Q: How does a binder grip a site where an exposed strand offers backbone hydrogen bonds, while nearby helices mix greasy patches with charged side chains? The target is an HTH lysR-type domain-containing protein from Bacillaceae, and the design is a 93-residue minibinder.

Target: MDMKWIETFLVAAKYENFRKTSELLFLSQPTVTAHIKHLEQELGASFFKRSGRHVYLTEAGRRFVPHAEKLAESYYDGVQTLESFKQGFQRKITVAVAPYILLQLFCQDFLALFYIDILKSKL

Starting design: DNDVRIDFYVGPDEIRVEITVPEVRFPLIARIPRSEVFTGKAERRLQEAARRTRTRRIMEQDPSLEEAQYVNRVLRGAIQLSLAVLRAIVAAD

Co-folded model of the target and the binder:
């Protein structure tokens, strides 16, 4: 079992929309479908059903949500414990940046290059 | 204030990146081996950490779709800036 499948399940359960889920997770819609299918196959249950253009949680899906939430929470806590381990680092560099600058990187990469030149002059 | 903060903890073998976004209650954290900084692996590690941050925020903070999309765009920009800074750090050393 892959935690990416659990994460995809939780977001899909929250929004009941595989396209919206794919946008939020930066996955293709076929990947979202595959994650759900793999999870259902491994656990032996169908968590979603299609009715018209809509996807809905089944009763099994609704019942699994709180268990999937506990799995994800334990996973995040474990990863955070390992990532907070700071042994061996010698120096710290901090960059503070206004969000509007970061948002402009999608439209043009110019500001990213501009800030790199500034940081190089300070390093 | 409303700035995004990116901390780089520089070690001999790796650099730990910590991205703090005001709207997110916990940071994005990734450890990047120095050997990977100029490869696609560094970006993949940051994107994997971003995936965990996005999913956890959705679950713990219950954002609207618009709020989630905003943070996602901010994190994408922050990842690109982080890659540039990582490369500058390794090149200077």
């Amino acid at each position: 079992m892959d935690m990416k499948w659990i994460e995809t399940f939780l977001v899909a359960a929250k929004y009941e929309n595989f396209r919206k889920t794919s946008e939020l997770l930066f996955l293709s819609q076929p990947t979202v479908t595959a994650h759900i299918k793999h999870l259902e196959q491994e656990l032996g249950a169908s968590f979603f059903k299609r009715s018209g253009r809509h996807v809905y949680l089944t009763e099994a899906g609704r019942r699994f949500v709180p268990h999937a939430e506990k799995l994800a929470e334990s996973y995040y806590d474990g990863v955070q414990t390992l990532e907070s381990f700071k042994q061996g680092f010698q120096r710290k560099i901090t960059v503070a940046v206004a969000p509007y600058i970061l948002l402009q990187l999608f439209c043009q990469d110019f500001l990213a290059l501009f800030y790199i030149d500034i940081l190089k002059s300070k390093l | 204030d409303n700035d995004v903060r990116i901390d780089f903890y520089v070690g001999p073998d790796e650099i730990r990146v910590e991205i703090t976004v005001p709207e997110v209650r916990f940071p994005l954290i990734a450890r990047i081996p120095r050997s990977e900084v100029f490869t696609g692996k560094a970006e993949r590690r940051l994107q994997e950490a971003a995936r965990r941050t996005r999913t956890r925020r959705i679950m713990e903070q219950d954002p609207s779709l618009e709020e989630a999309q905003y943070v996602n765009r901010v994190l994408r920009g922050a990842i690109q800036l982080s890659l540039a800074v990582l490369r500058a750090i390794v090149a200077a050393d």

A: The starting design pairs its first strand with the target's and lays two helices against the surrounding surface. All the structures and binding effects here come from computation, not experiment.

Q: The first candidate is R56->Q + A84->Q. Binder R56, in helix 1, rests on target Y76, and A84, in helix 2, on target I116. Does binding improve?

A: No, predicted binding is on a par, so the start remains the working design. Q56 keeps the Y76 contact and Q84 adds target A112, while binder L81 loses target V97.

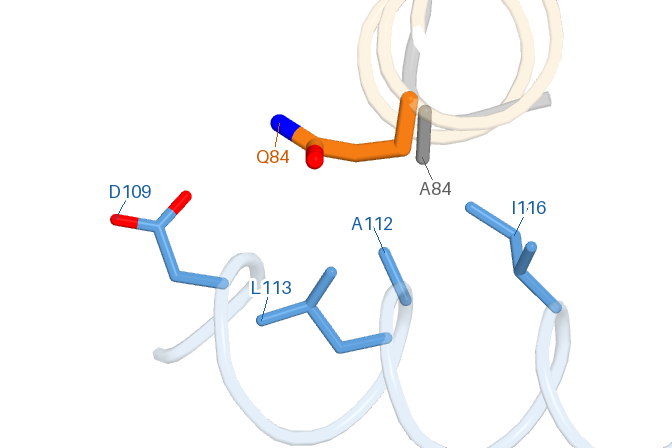
Close-up of A84->Q near target A112 and I116, with the old side chain gray, the new one orange and target residues blue. Dashes in these pictures mark polar contacts in a single prediction; the discussion ignores those that don't recur across predictions.

Q: In strand 3, binder I29 lies against target E83, and in helix 2, G77 grazes target L102 and L105. Is I29->K + G77->V a better binder?

A: No, it is predicted to be poorer. V77 meets target L102 and F106, but K29 hardly reaches E83, and binder R76 loses target F106. The added bulk may displace neighbours.

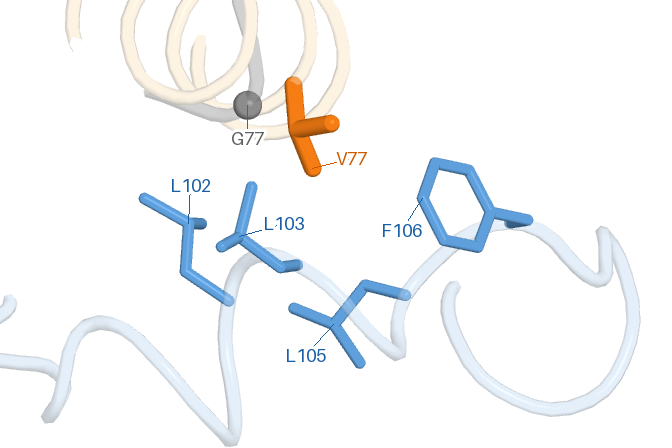
Close-up of G77->V with target L102, L103, L105 and F106.

Q: Binder Y9, in strand 1, touches target F89 and K92. R52, in helix 1, lies across target Y75, Y76 and V79 and forms a salt bridge with E83. Does Y9->W + R52->Q weaken or strengthen binding?

A: It weakens predicted binding. W9 keeps the same partners. Q52 hydrogen-bonds to Y75 and touches Y76 but gives up V79 and the salt bridge, plausibly for lack of arginine's reach and charge.

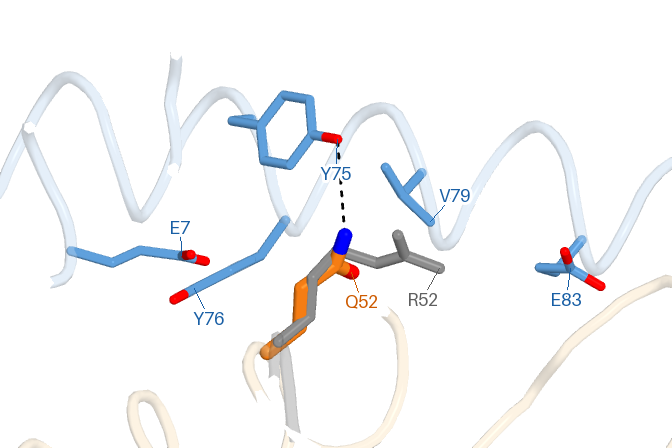
Close-up of R52->Q with target Y75, Y76, V79 and E83.

Q: Binder L65, in helix 2, sits against target K20 and L24. With L65->N, is binding tightened or loosened?

A: Loosened, in the model. N65 keeps K20 and hydrogen-bonds to target E23, but leaves L24. An exposed hydrogen bond competes with water, so it probably cannot repay the lost nonpolar contact.

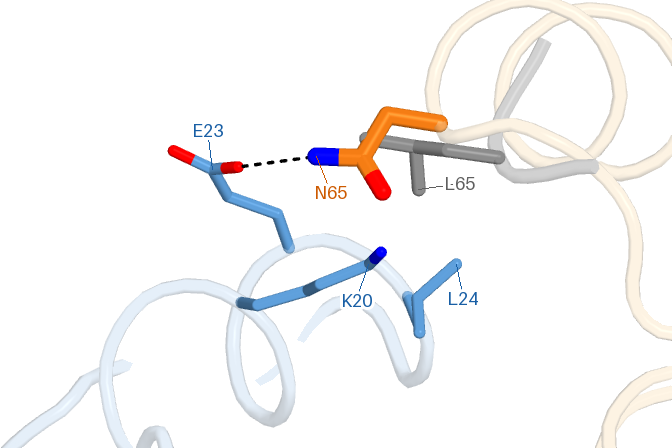
Close-up of L65->N with target K20, E23 and L24.

Q: Binder A30, in strand 3, has no steady contact, while T55, in helix 1, touches target E7 and Y76. Is A30->S + T55->V likely to hurt?

A: No, it is expected to help, and this becomes the working design. V55 adds target V11, S30 brushes target E83, and binder R56 gains a salt bridge with target D77. Replacing threonine's hydroxyl with a methyl may suit that greasy patch, though neither swap is tested alone.

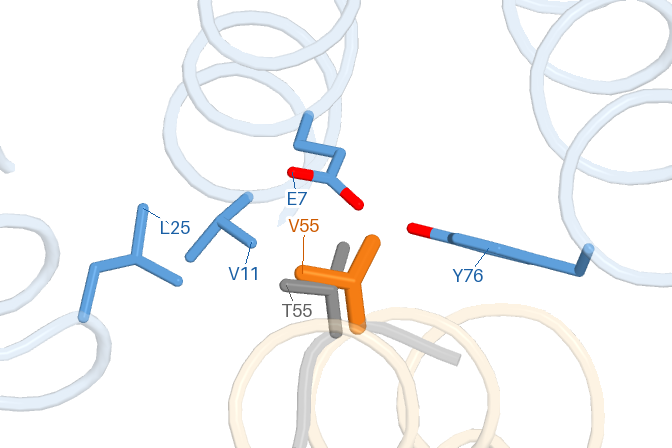
Close-up of T55->V with target E7, V11, L25 and Y76.

Q: Binder V85, in helix 2, only skims target V95. Does V85->T make a better binder?

A: No, it is predicted to be no different and is not kept. T85 hydrogen-bonds to target Y115 and touches L119, without evident benefit.

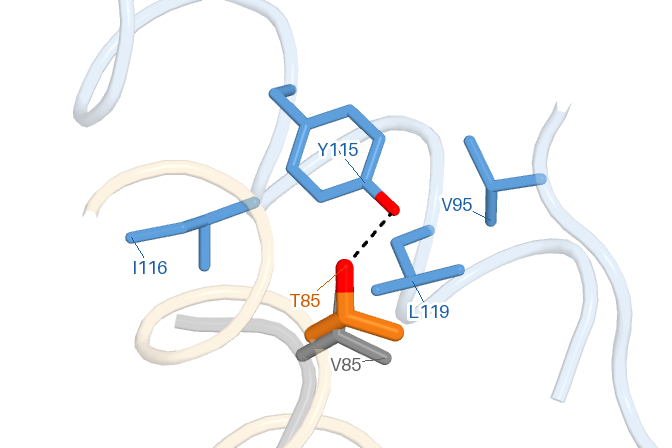
Close-up of V85->T with target V95, Y115, I116 and L119.

Q: Binder I29 now contacts target Q80 and E83, while R56 has target Y76 and D77. Does I29->D + R56->A improve binding?

A: No, predicted binding declines sharply. D29 puts a negative charge beside E83, while A56 loses the salt bridge and scarcely reaches Y76. Repulsion and lost contact may both contribute.

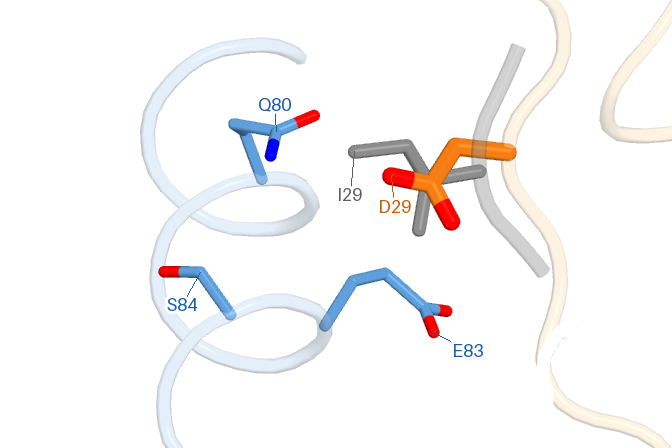
Close-up of I29->D with target Q80, E83 and S84.

Q: Binder Y9 still touches target F89 and K92, and A68, in helix 2, grazes target Y15 and L24. Is Y9->W + A68->M the better binder?

A: No, the two are predicted to be on par, so the working design stands. W9 adds target K86, and M68 settles on target L24 and F26. Tryptophan seems tolerable, which points toward R52->Q as the earlier pair's problem.

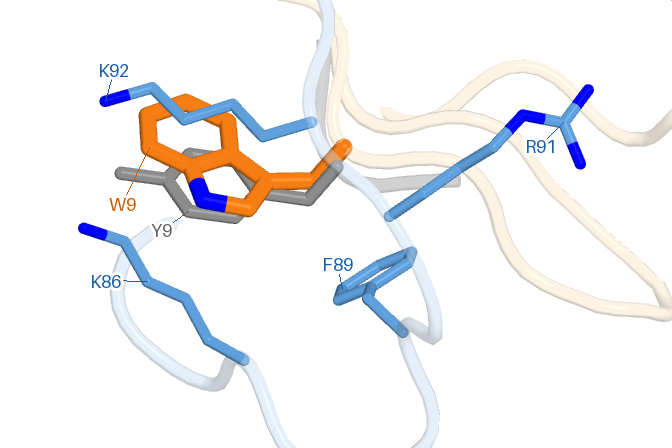
Close-up of Y9->W with target K86, F89, R91 and K92.

Q: Binder N72, in helix 2, hydrogen-bonds to the backbone of target L24 and leans on F26. Does N72->S weaken or strengthen binding?

A: It strengthens predicted binding and is carried forward. S72 keeps the hydrogen bond and now nestles against L24, as do binder A68 and Q69, while binder R76 meets F26. The shorter side chain probably lets the helix sit closer.

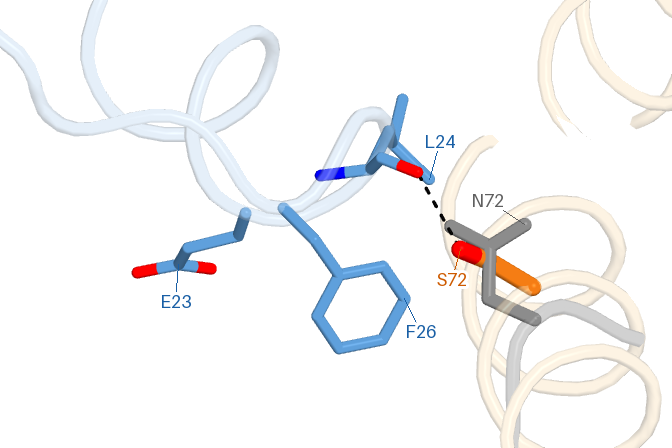
Close-up of N72->S with target E23, L24 and F26.

Q: Binder R51, in helix 1, forms a salt bridge with target E7 and hydrogen-bonds to T8 and the K4 backbone. L65 now touches target Y15 and K20. Does R51->K + L65->G tighten or loosen binding?

A: It loosens it greatly, by the prediction. K51 keeps the salt bridge and touches target L25, but loses the bonds to K4 and T8. G65 offers almost no contact, and binder D62 loses target K14. Glycine may also unsettle the helix.

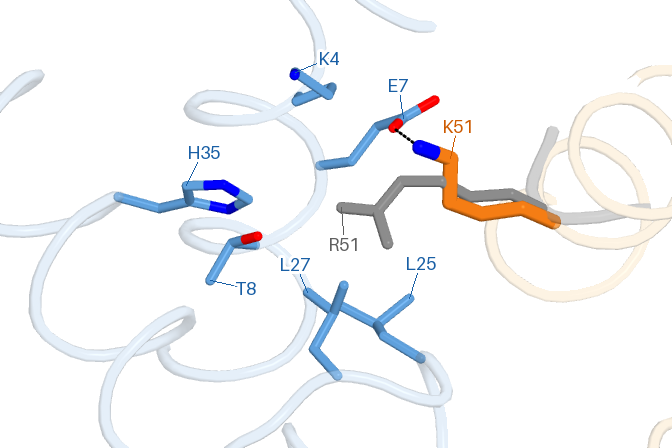
Close-up of R51->K with target K4, E7, T8 and L25.

Q: Binder V10 pairs with the backbone of target Q90 and R91. M59, in helix 1, fits against target L10, E69 and A72. Is V10->I + M59->Y likely to hurt?

A: Yes, it is expected to. I10 keeps the pairing and adds target I93. Y59 hydrogen-bonds to the L10 backbone and reaches target K14 but leaves A72, and binder R51 loses target K4 and T8. The rigid ring may shift the helix.

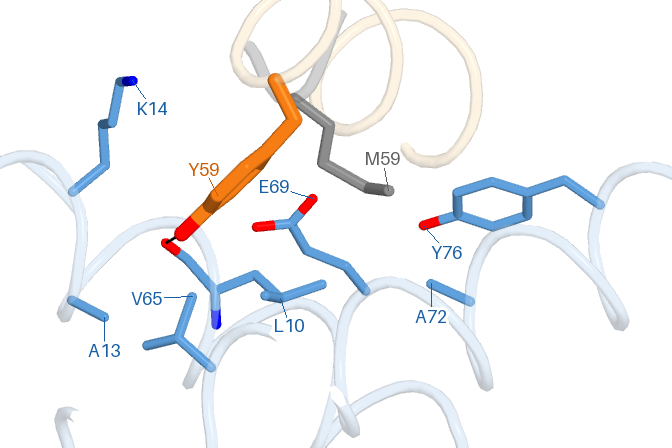
Close-up of M59->Y with target L10, K14, E69 and A72.

Q: Binder M59 has those same partners, and D62, in the following loop, forms a salt bridge with target K14. Does M59->Y + D62->R make a better binder?

A: No, a worse one, as modelled. Y59 adds target E73 and Y76, but R62 forfeits the salt bridge, probably because it shares K14's charge. Both tyrosine candidates fare worse, though neither isolates that swap.

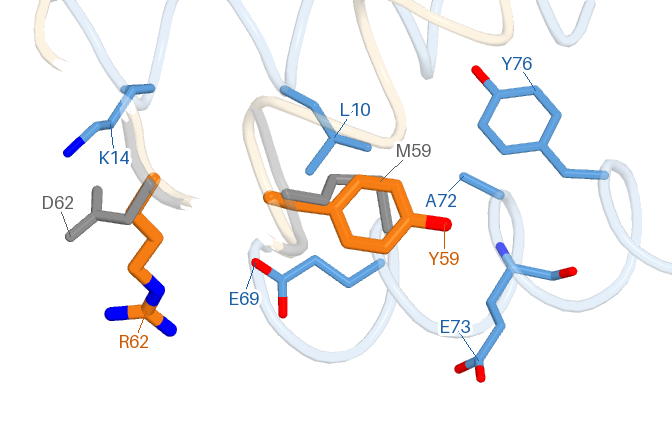
Close-up of M59->Y + D62->R with target L10, K14, E69, E73 and Y76.

Q: Binder I6, in strand 1, pairs with target V95, and the backbone of loop residue P63 hydrogen-bonds to target Y15. Does I6->L + P63->I improve binding?

A: No, predicted binding falls steeply. L6 stays paired, but the backbone bond at binder 63 moves to target K14, and binder D62 loses its salt bridge. Proline may hold the loop in shape, and leucine generally suits strands less than isoleucine does.

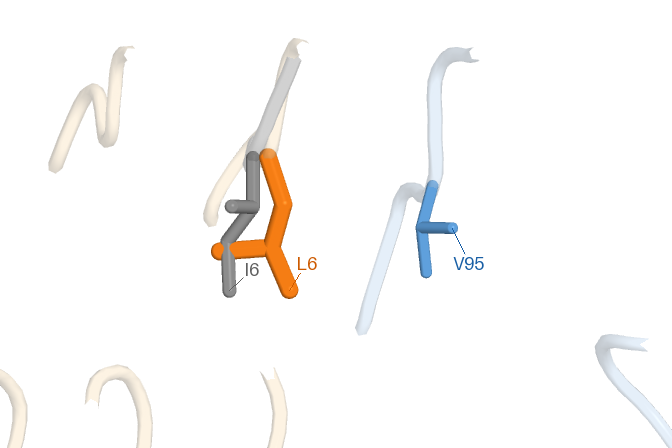
Close-up of I6->L with target V95.

Q: Binder G11, in a loop, lightly brushes target G88, F89 and Q90. Is the G11->H version a better binder?

A: No, they are on par in the prediction, and glycine stays. H11 rests on G88 and F89, but binder E14 and R16 lose F89, so contact seems merely traded.

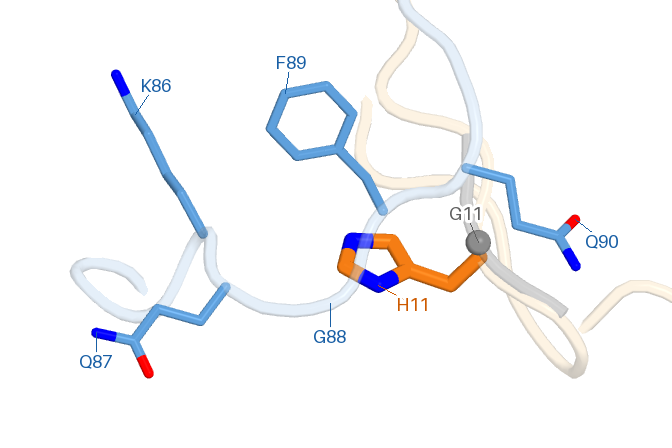
Close-up of G11->H with target G88, F89 and Q90.

Q: Binder I29 lies on target E83, and binder Q80, in helix 2, just skims target L105. Does I29->V + Q80->R weaken or strengthen binding?

A: It strengthens predicted binding, giving a new working design. V29 still touches E83, R80 still only skims L105, and binder R56 loses target D77. The contacts do not explain the gain.

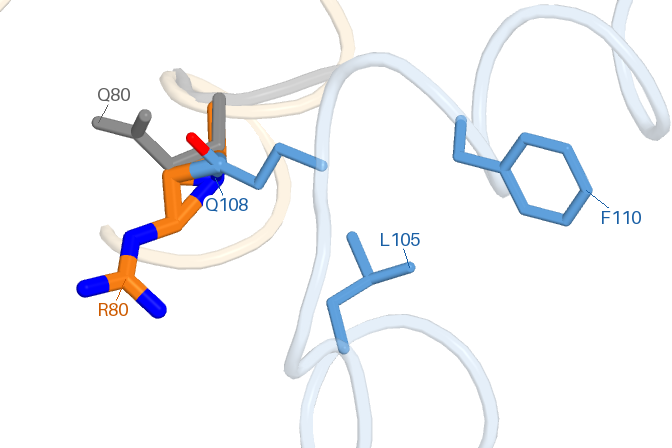
Close-up of Q80->R with target L105, Q108 and F110.

Q: Binder R51 touches target K4 and forms a salt bridge with E7, while terminal D93 forms one with target R91. With R51->K + D93->F, is binding tightened or loosened?

A: Much loosened, by the look of the model. K51 keeps E7 but trades K4 for target L25. F93 touches R91 without pairing with its charge, and binder R52 loses target E83. Both lysine candidates fare far worse, which hints that position 51 prefers arginine, though each carries another swap.

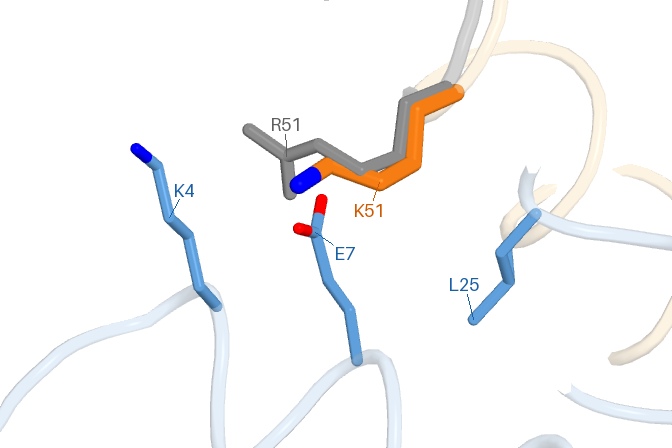
Close-up of R51->K with target K4, E7 and L25.

Q: Binder E18, in strand 2, forms a salt bridge with target K86, and I89, in helix 2, sits on target I93. Is E18->Y + I89->P likely to hurt?

A: Yes, it is predicted to hurt badly. Y18 loses the salt bridge, P89 leaves I93, and binder R51 loses target K4 and E7. Proline lacks a backbone NH and probably frays the helix as well.

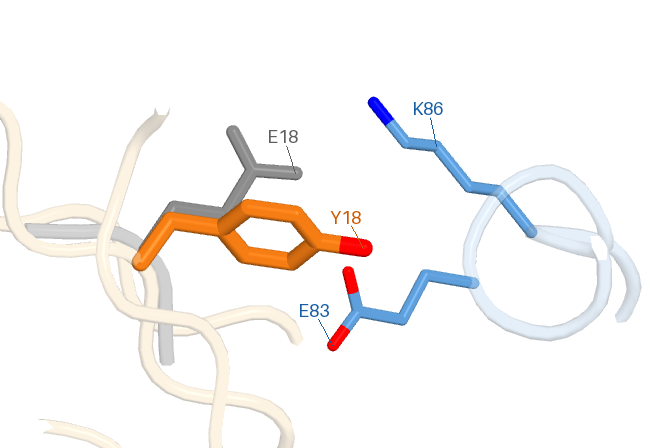
Close-up of E18->Y with target E83 and K86.

Q: Which design is best overall?

A: The one carrying I29->V + A30->S + T55->V + N72->S + Q80->R, which is predicted to bind far better than the start.

Final design: DNDVRIDFYVGPDEIRVEITVPEVRFPLVSRIPRSEVFTGKAERRLQEAARRTRVRRIMEQDPSLEEAQYVSRVLRGAIRLSLAVLRAIVAAD

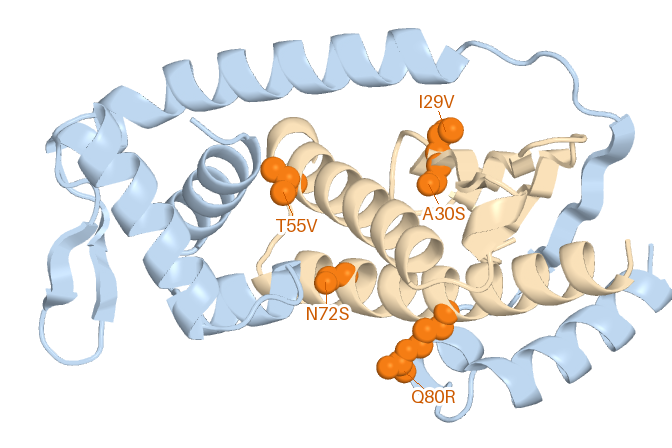
The whole final complex, with the target pale blue, the binder pale orange and side chains that differ from the start as orange spheres.

Q: What does this target want from a binder?

A: The predictions favor a strand, here binder V4, I6, F8 and V10, that pairs with the target backbone from Q90 to V97. They favor nonpolar side chains at binder 55, 58, 59 and 65 against target L10, V11, Y15 and Y76, and at 74, 81 and 89 against target L103, L102 and I93. Position 29 seems to suit a compact nonpolar residue, and 72 a small one that can hydrogen-bond to the target L24 backbone.

Around these, they favor matched charges: binder R51 with target E7, R52 with E83, E18 with K86, D62 with K14 and D93 with R91.

They disfavor asparagine or glycine at binder 65. With less certainty, since the swaps come in pairs, they disfavor broken salt bridges, charge at 29, lysine at 51, tyrosine at 59, losing proline at 63 and adding it at 89. Extra contacts alone often bring no predicted gain.